Side-chain chemistry of a minibinder for a putative pre-16S rRNA nuclease

A tyrosine, set among phenylalanine, isoleucine and valine side chains on a stretch of strands, marked the site examined on the putative pre-16S rRNA nuclease of Helicobacter sp. 15-1451. Beside it lay a helical surface that mixed leucines with charged residues. All structures and binding outcomes described here were computed, and none was measured.

Target sequence: MTQHIVAFDLGLKRIGVAFCYQNICVPLEPILRINRHQAAQECRKVLEQKKAELLVLGISLDSSSTDENQRRCEHFVSLLKISIPVVYVDEWGSSKEVAVGFKDKRDGKLDSLAALVILERFLLNHTKI

Starting sequence of the 77-residue minibinder: MDEIEEYERIFREIMEEFRKLAGKNGRNSKFVEELFKIAEEFFEELIEEARRSGRRGVLRALRRIIIIMLRLLRRLR

Structure prediction before any mutation:
């Protein structure tokens, strides 16, 4: 039974972070993206600190840049150097509608709301975990 | 009661229900309480930003967070 789930929302400047323990889901501090390796290292630390058993990653499939987004996500995962399962969730539908309202962020915590939506969407589709 | 105060009241009710359901399901450990405190701190910081800035975009974000949290609460049922 999967007890510890982390979600990332890969933004341009920040990575949104959310954590779920036994269906209790919370947003966490986002990770500032200075460079790809620094961001991956900080994401790996979150996965280790939360003893993550599953990573849920949001992917946008809403544009002609879908192949680029997919390659970017796969590269990010390769930098994490982890052995836990990774599940991709399409964030376009309900996730994008929520995220649009948060693009006028004043602190980084709003980035993690998109990650929380990604977790909620994952749980909706995988209710028997 | 202004809109921000209403969101604060609703959020407190949501967190009360989360704690109630966690206790009912045997999930009232120290670790779970730390998670609830993280969520409360996150919301409180957004409330402070809403009061400081008065921006309608932040108010819309608060409303959407409440909707998301209500959806998550229903999943614990």
């Amino acid at each position: 039974m999967t007890q510890h789930i982390v979600a990332f929302d890969l933004g341009l400047k920040r990575i949104g972070v959310a954590f779920c323990y036994q269906n209790i889901c919370v947003p966490l501090e986002p990770i500032l993206r200075i460079n790809r390796h620094q961001a991956a290292q900080e994401c790996r630390k979150v996965l280790e600190q939360k003893k993550a058993e599953l990573l849920v990653l949001g992917i946008s499939l809403d544009s002609s840049s879908t192949d680029e987004n997919q390659r970017r996500c796969e590269h990010f995962v390769s930098l994490l150097k982890i052995s836990i399962p990774v599940v991709y969730v399409d964030e376009w539908g309900s996730s994008k509608e929520v995220a649009v309202g948060f693009k006028d962020k004043r602190d980084g915590k709003l980035d993690s709301l998109a990650a929380l939506v990604i977790l909620e969407r994952f749980l909706l589709n995988h209710t028997k975990i | 009661m202004d809109e921000i105060e209403e969101y604060e009241r609703i959020f407190r009710e949501i967190m009360e229900e989360f704690r109630k359901l966690a206790g009912k399901n045997g999930r009232n450990s120290k670790f779970v309480e730390e998670l609830f405190k993280i969520a409360e701190e996150f919301f409180e910081e957004l409330i402070e930003e809403a009061r400081r800035s008065g921006r309608r975009g932040v108010l819309r974000a608060l409303r959407r967070i409440i909707i998301i949290m209500l959806r998550l609460l229903r999943r614990l049922r």

In the starting model, the binder's second helix laid Phe31, Val32, Leu35, Phe36, Ile38 and Ala39 across a patch formed by the target's Phe19, Tyr21, Ile24 and Val26. Its third helix followed the target's helical surface from Phe102 to Leu123. In each round a script mutated the incumbent, the best design so far, and mutations were carried forward only when the variant improved on it.

Round 1 tested L35A in the second helix, and the variant was predicted to bind far more weakly. Leu35 had rested against the target's Phe19, Tyr21, Ile24 and Val26, whereas the alanine variant could not be placed reliably on the target. A methyl group was probably too small to cover this hydrophobic patch.

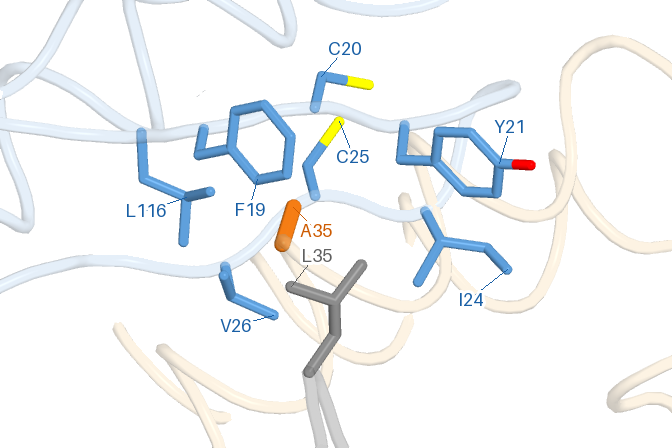
L35A laid onto the earlier pose, with the old side chain gray, the new one orange and target residues, including Phe19, Tyr21, Ile24 and Val26, blue. Only one of the repeated predictions is pictured each time, with dashes for its possible hydrogen bonds; the discussion ignores those that don't recur across predictions.

With R75K in the third helix, the modelled interaction got weaker in round 2. Arg75 had lain against the target's Leu123 and hydrogen-bonded to its backbone, and the lysine variant gave no dependable binding geometry. Since lysine kept the positive charge, charge alone seemed insufficient to replace arginine here.

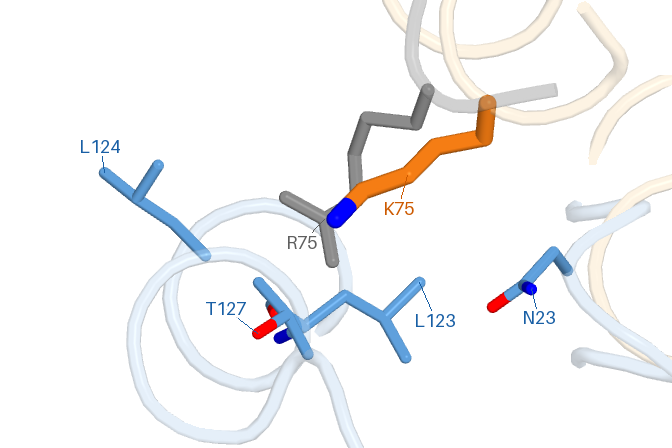
R75K superimposed on the earlier pose, near the target's Asn23, Leu123 and Leu124.

Round 3 introduced F42Y in the second helix, and the modelled interaction got much weaker. Phe42 had sat among the target's Pro27, Lys109 and Leu113. The variant's placement was uncertain, but one plausible reading was that this niche had neither room nor a hydrogen-bonding partner for the added hydroxyl.

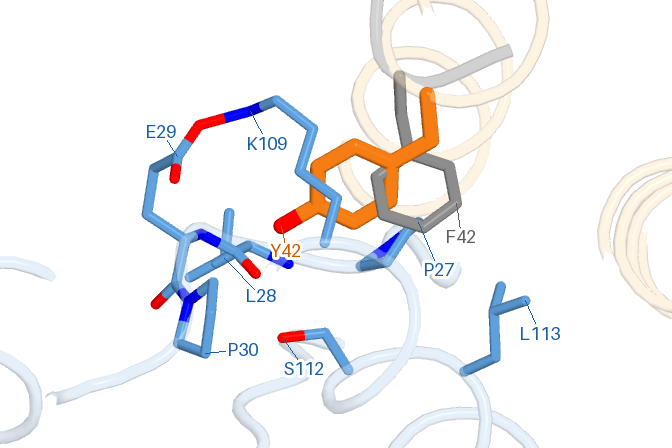
F42Y laid onto the earlier pose, among the target's Pro27, Pro30, Lys109 and Leu113.

In round 4, the second-helix mutation E49K gave a design predicted to bind more tightly. Glu49 had made no lasting contact, while Lys49 leaned on the target's Phe102, and the binder's Arg64 gained a salt bridge to the target's Glu97. Lysine's longer aliphatic stem may have suited the aromatic ring, although the charge reversal or the new bridge could also have helped. E49K was carried forward.

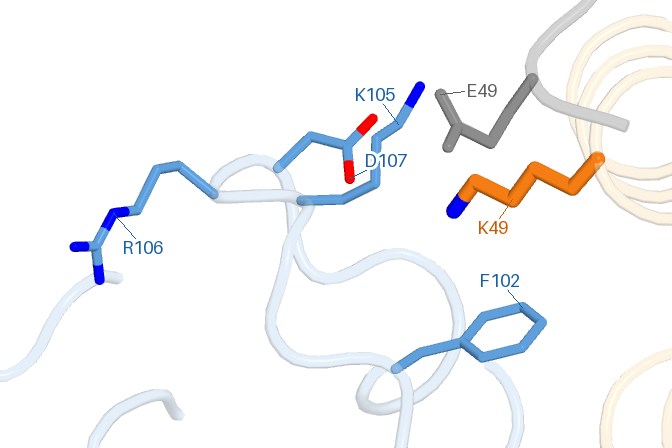
E49K beside the target's Phe102, Lys105, Arg106 and Asp107.

Round 5 combined L35A with the loop mutation R55I, and the pair was predicted to bind far more weakly than the incumbent. Leu35 had covered the target's Phe19, Tyr21 and Val26, while Arg55 had only grazed its Phe102. No trustworthy pose emerged. Given round 1, the alanine could account for the loss, leaving the effect of R55I unknown.

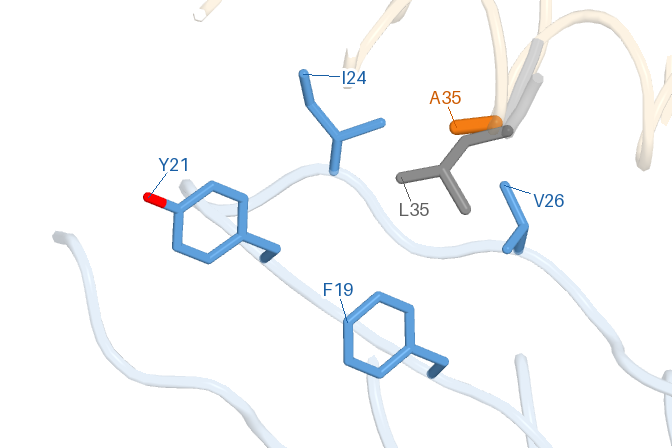
L35A with the target's Phe19, Tyr21, Ile24 and Val26.

When round 6 paired the loop mutation R27Y with L35A, the modelled interaction again got much weaker. The binder's Arg27 had touched the target's Gln22, close to the strand patch covered by Leu35, and the variant had no well-defined position on the target. Tyrosine did not compensate for the missing leucine, though its own effect could not be separated.

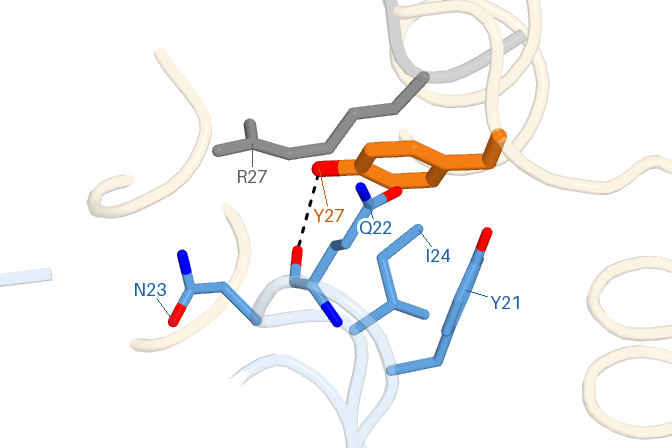
R27Y near the target's Tyr21, Gln22, Asn23 and Ile24.

The R75N variant of round 7 was predicted to bind more weakly. Arginine's packing and backbone hydrogen bond at the target's Leu123 gave way to glancing contacts with its Asn23, Leu123 and Leu124. Asparagine was probably too short to engage that surface, and a new contact between the binder's Leu72 and the target's Leu116 did not make up the difference.

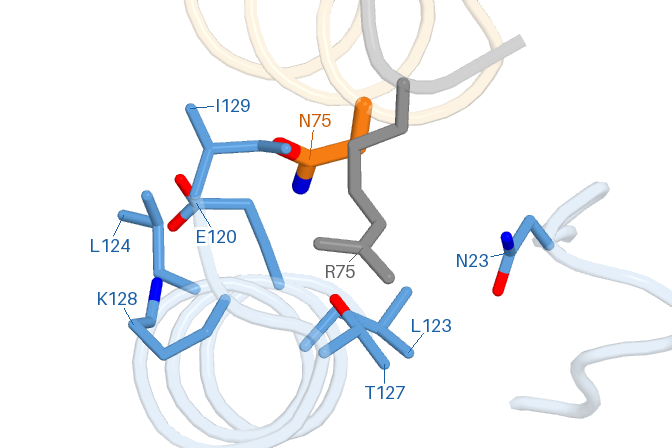
R75N facing the target's Asn23, Glu120, Leu123 and Leu124.

Round 8 placed V58M near the start of the third helix, and the modelled interaction got stronger. Valine had pressed against the target's Phe102, whereas methionine only brushed its Leu110. Elsewhere, the binder's Ala39 gained contact with the target's Val26, its Glu45 came near the target's like-charged Glu29, and its Arg64 lost the salt bridge gained earlier. These mixed changes did not explain the improvement. V58M joined E49K in the incumbent.

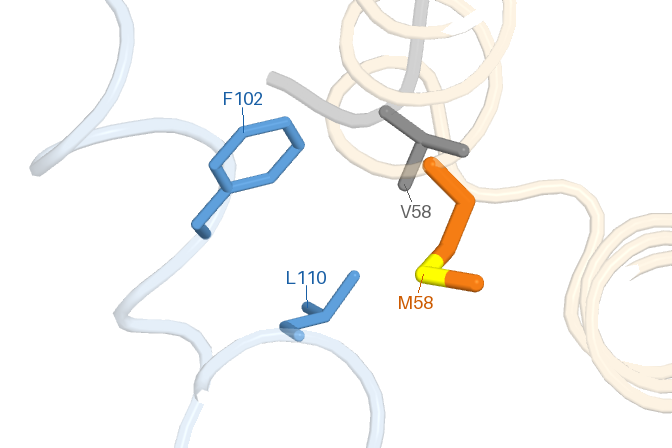
V58M with the target's Phe102 and Leu110.

A61R, in the third helix, was predicted in round 9 to bind far more weakly. Ala61 had sat against the target's Phe102, and the arginine variant could not be positioned with confidence. Alanine makes contact only at close range, so there may have been little space for a long, charged side chain.

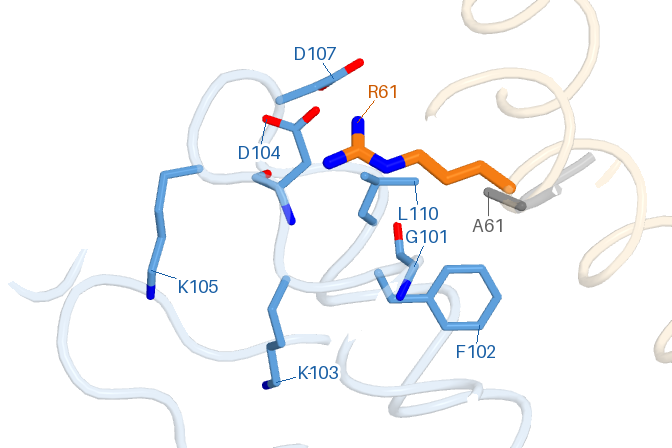
A61R superimposed on the earlier pose, near the target's Phe102, Lys105, Asp107 and Leu110.

Round 10 tried I68V in the third helix and left the modelled interaction essentially unchanged. Isoleucine had contacted the target's Leu116 and Val117, while valine contacted its Leu116 and Glu120. The smaller branched side chain apparently preserved enough of the packing. Without a gain, Ile68 stayed.

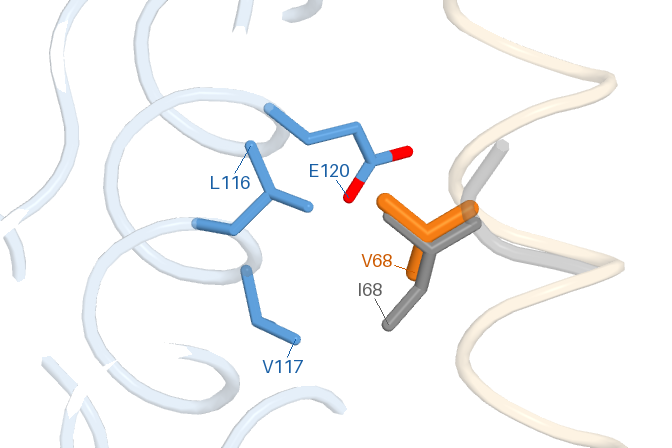
I68V against the target's Leu116, Val117 and Glu120.

With A61L in round 11, the modelled interaction got weaker. Leucine reached the target's Leu110 and Leu113 in place of alanine's contact with Phe102. The loss was milder than with arginine, suggesting that bulk was unwelcome at this position and that a longer, charged side chain was more so.

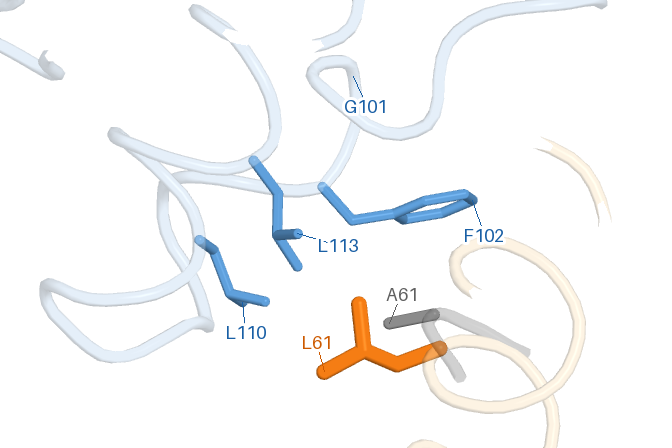
A61L among the target's Gly101, Phe102, Leu110 and Leu113.

Round 12 combined I38E in the second helix with L72N in the third, and the design was predicted to bind far more tightly. Ile38 had merely skimmed the target's Pro27 and Leu28, whereas Glu38 formed a salt bridge with its Lys50. Leu72 had lain against the target's Cys25, Leu116 and Glu120; Asn72 stayed against Cys25 and hydrogen-bonded to the backbone of Asn23 and Cys25. An amide can pair with exposed backbone groups as leucine cannot, so both mutations plausibly supplied polar partners that the target had lacked.

The binder also shifted. Its first-helix Phe18 met the target's Ile24 and Val26, and its Phe31 reached the target's Lys50, while its Arg27, Val32 and Phe42 left the target's Gln22, Ile24 and Leu113, respectively. Neither mutation was tested alone, so the gain belonged to the pair, and both were carried forward.

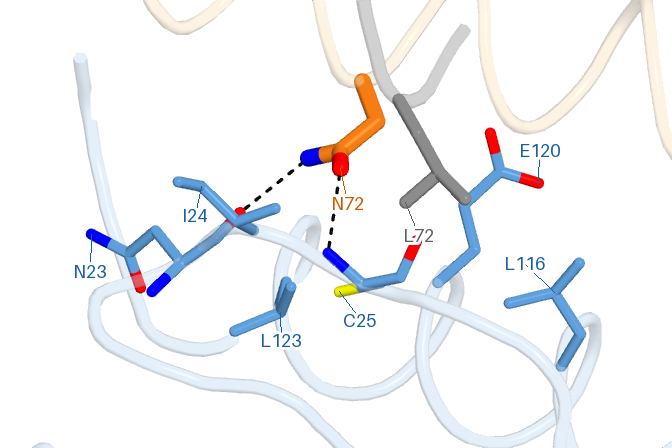
L72N beside the target's Asn23, Ile24, Cys25 and Leu116.

In round 13, F31I in the second helix made the modelled interaction weaker. The phenyl ring had spanned the target's His4, Phe19, Tyr21 and Lys50, of which isoleucine retained only Tyr21. The pose shifted, drawing the binder's Phe18 off the target's Ile24 and Val26, though its Leu35, Met58 and Arg64 found new contacts. A broad aromatic face seemed better suited to this edge of the patch than a compact branched one.

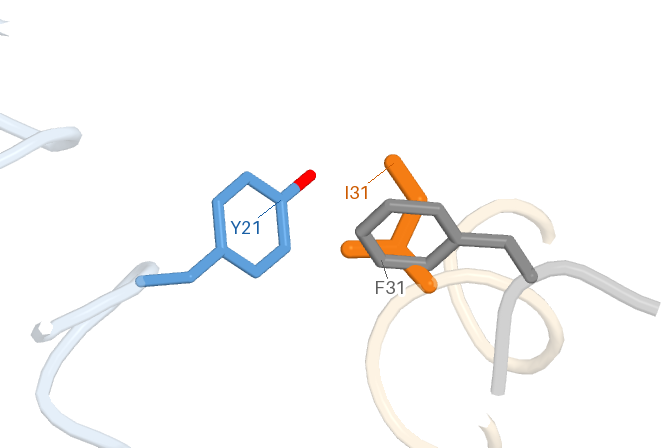
F31I at the target's Tyr21, with the old binder laid onto the new pose.

The R75L variant of round 14 was predicted to bind about as tightly as the incumbent and was not kept. Arg75 by then formed a salt bridge with the target's Glu120 and rested on its Leu124, while leucine only grazed Leu124. The bridge thus appeared dispensable. The contrast with lysine and asparagine might reflect the changed pose, in which arginine no longer bonded to the target's backbone, or leucine's hydrophobicity.

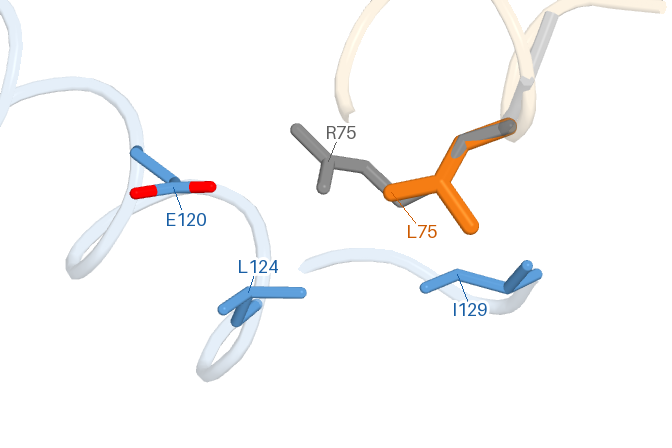
R75L near the target's Glu120, Leu124 and Ile129.

Round 15 brought L76F to the end of the third helix, and the modelled interaction got much weaker. Leucine had touched the target's Asn23 and Ile24, and phenylalanine kept only Ile24. The binder's Phe18 lost the target's Ile24 and Val26, and its Phe31 lost the target's Lys50, although its Arg27 gained hydrogen bonds to the target's Gln22. The larger ring may have disturbed the fit reached in round 12.

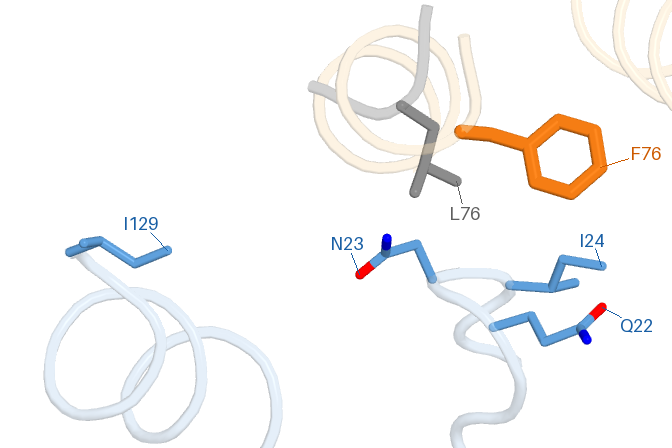
L76F beside the target's Gln22, Asn23 and Ile24.

S53L and G57A, in the second and third helices, together left the modelled interaction about the same in round 16. Position 53 made no persistent contact with either side chain, and Ala57 added only a faint touch on the target's Phe102. Both positions seemed peripheral, and neither mutation was retained.

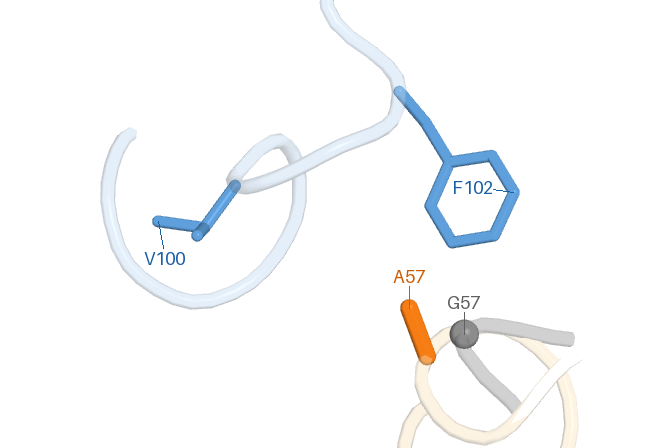
G57A near the target's Val100 and Phe102.

Round 17 joined N28E in a loop to M69Q in the third helix, giving a variant predicted to bind far more weakly. Binder position 28 had no stable contact before or after. Met69 had lightly touched the target's Cys25, Val26, Pro27 and Leu116, while glutamine brushed only Cys25 and Val26. The binder's Phe18 again left the strands, and its Leu35 lost the target's Leu28. A polar amide may have been ill suited to these nonpolar surroundings, but N28E could have contributed.

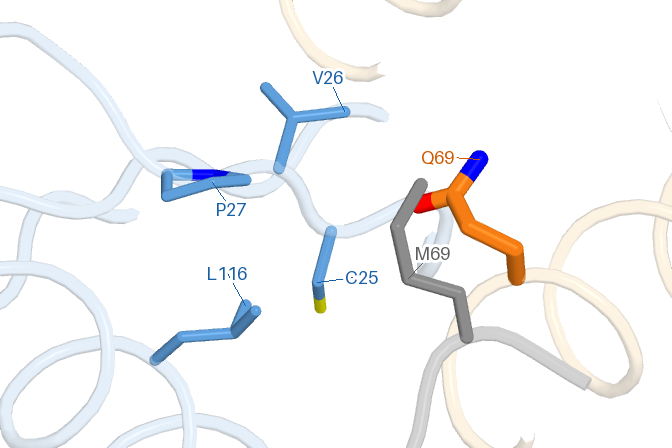
M69Q with the target's Cys25, Val26, Pro27 and Leu116.

The modelled interaction got much weaker in round 18, which tested R64N and M69F.

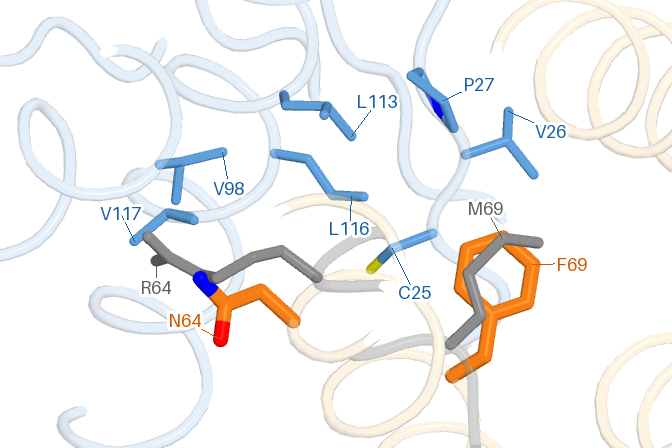
R64N and M69F among the target's Val26, Pro27, Val98 and Leu113.

In that double mutant, Asn64 contacted the target's Val98 where arginine had lain on its Leu113, and Phe69 pressed on the target's Val26 and Pro27, which methionine had only skimmed. The pose shifted, parting the binder's Phe18, Phe31 and Leu35 from the target's Val26, Lys50 and Leu28, respectively; either mutation could have caused the displacement. Round 19 then tested G57A alone, and the variant was predicted to bind about as tightly as the incumbent. Neither glycine nor alanine held a contact with the target, in keeping with the neutral result of round 16, and Gly57 remained.

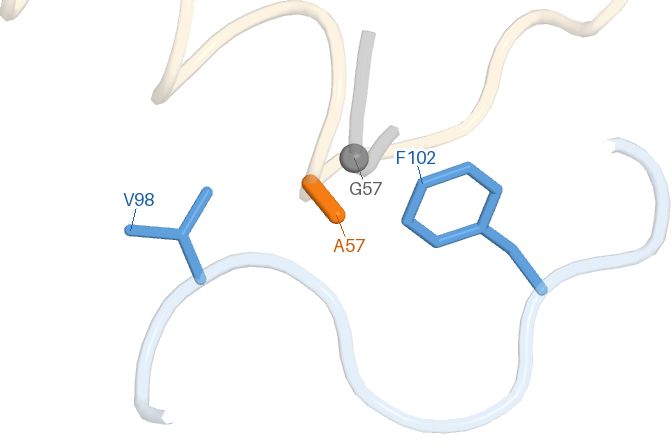
G57A with the target's Val98 and Phe102.

The best design overall was that of round 12, which carried I38E, E49K, V58M and L72N. It was predicted to bind far more tightly than the starting design, and its interface was modelled with confidence.

Final sequence: MDEIEEYERIFREIMEEFRKLAGKNGRNSKFVEELFKEAEEFFEELIEKARRSGRRGMLRALRRIIIIMLRNLRRLR

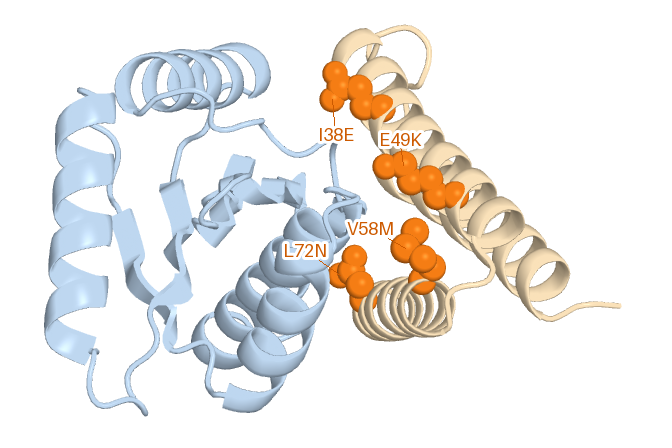
The whole final complex, with the target pale blue, the binder pale orange and the side chains that differ from the start as orange spheres.

The predictions favored a binder that covered the target's strand patch with well-fitted hydrophobic side chains: an aromatic ring at position 31 and leucine at 35 over the target's Phe19 and Tyr21, leucine at 76 by its Ile24, and phenylalanine at 42 between its Pro27 and Lys109. Contact between the binder's Phe18 and the strands accompanied the best pose and receded in every weaker variant made from it. Around this core, the predictions favored glutamate at 38 facing the target's Lys50 together with asparagine at 72 bonding to its backbone. Lysine at 49 and methionine at 58, both finally against the target's Asp107, also helped, for less certain reasons.

Binder positions 53 and 57 tolerated the mutations tried, as did 68 with valine and, in the later pose, 75 with leucine. The predictions argued against shrinking Leu35, trading Phe31 for isoleucine, adding a hydroxyl to Phe42, enlarging Ala61 or Leu76, and, in the earlier pose, placing lysine or asparagine at 75. They also suggested caution at Met69, although it was only ever changed alongside another residue.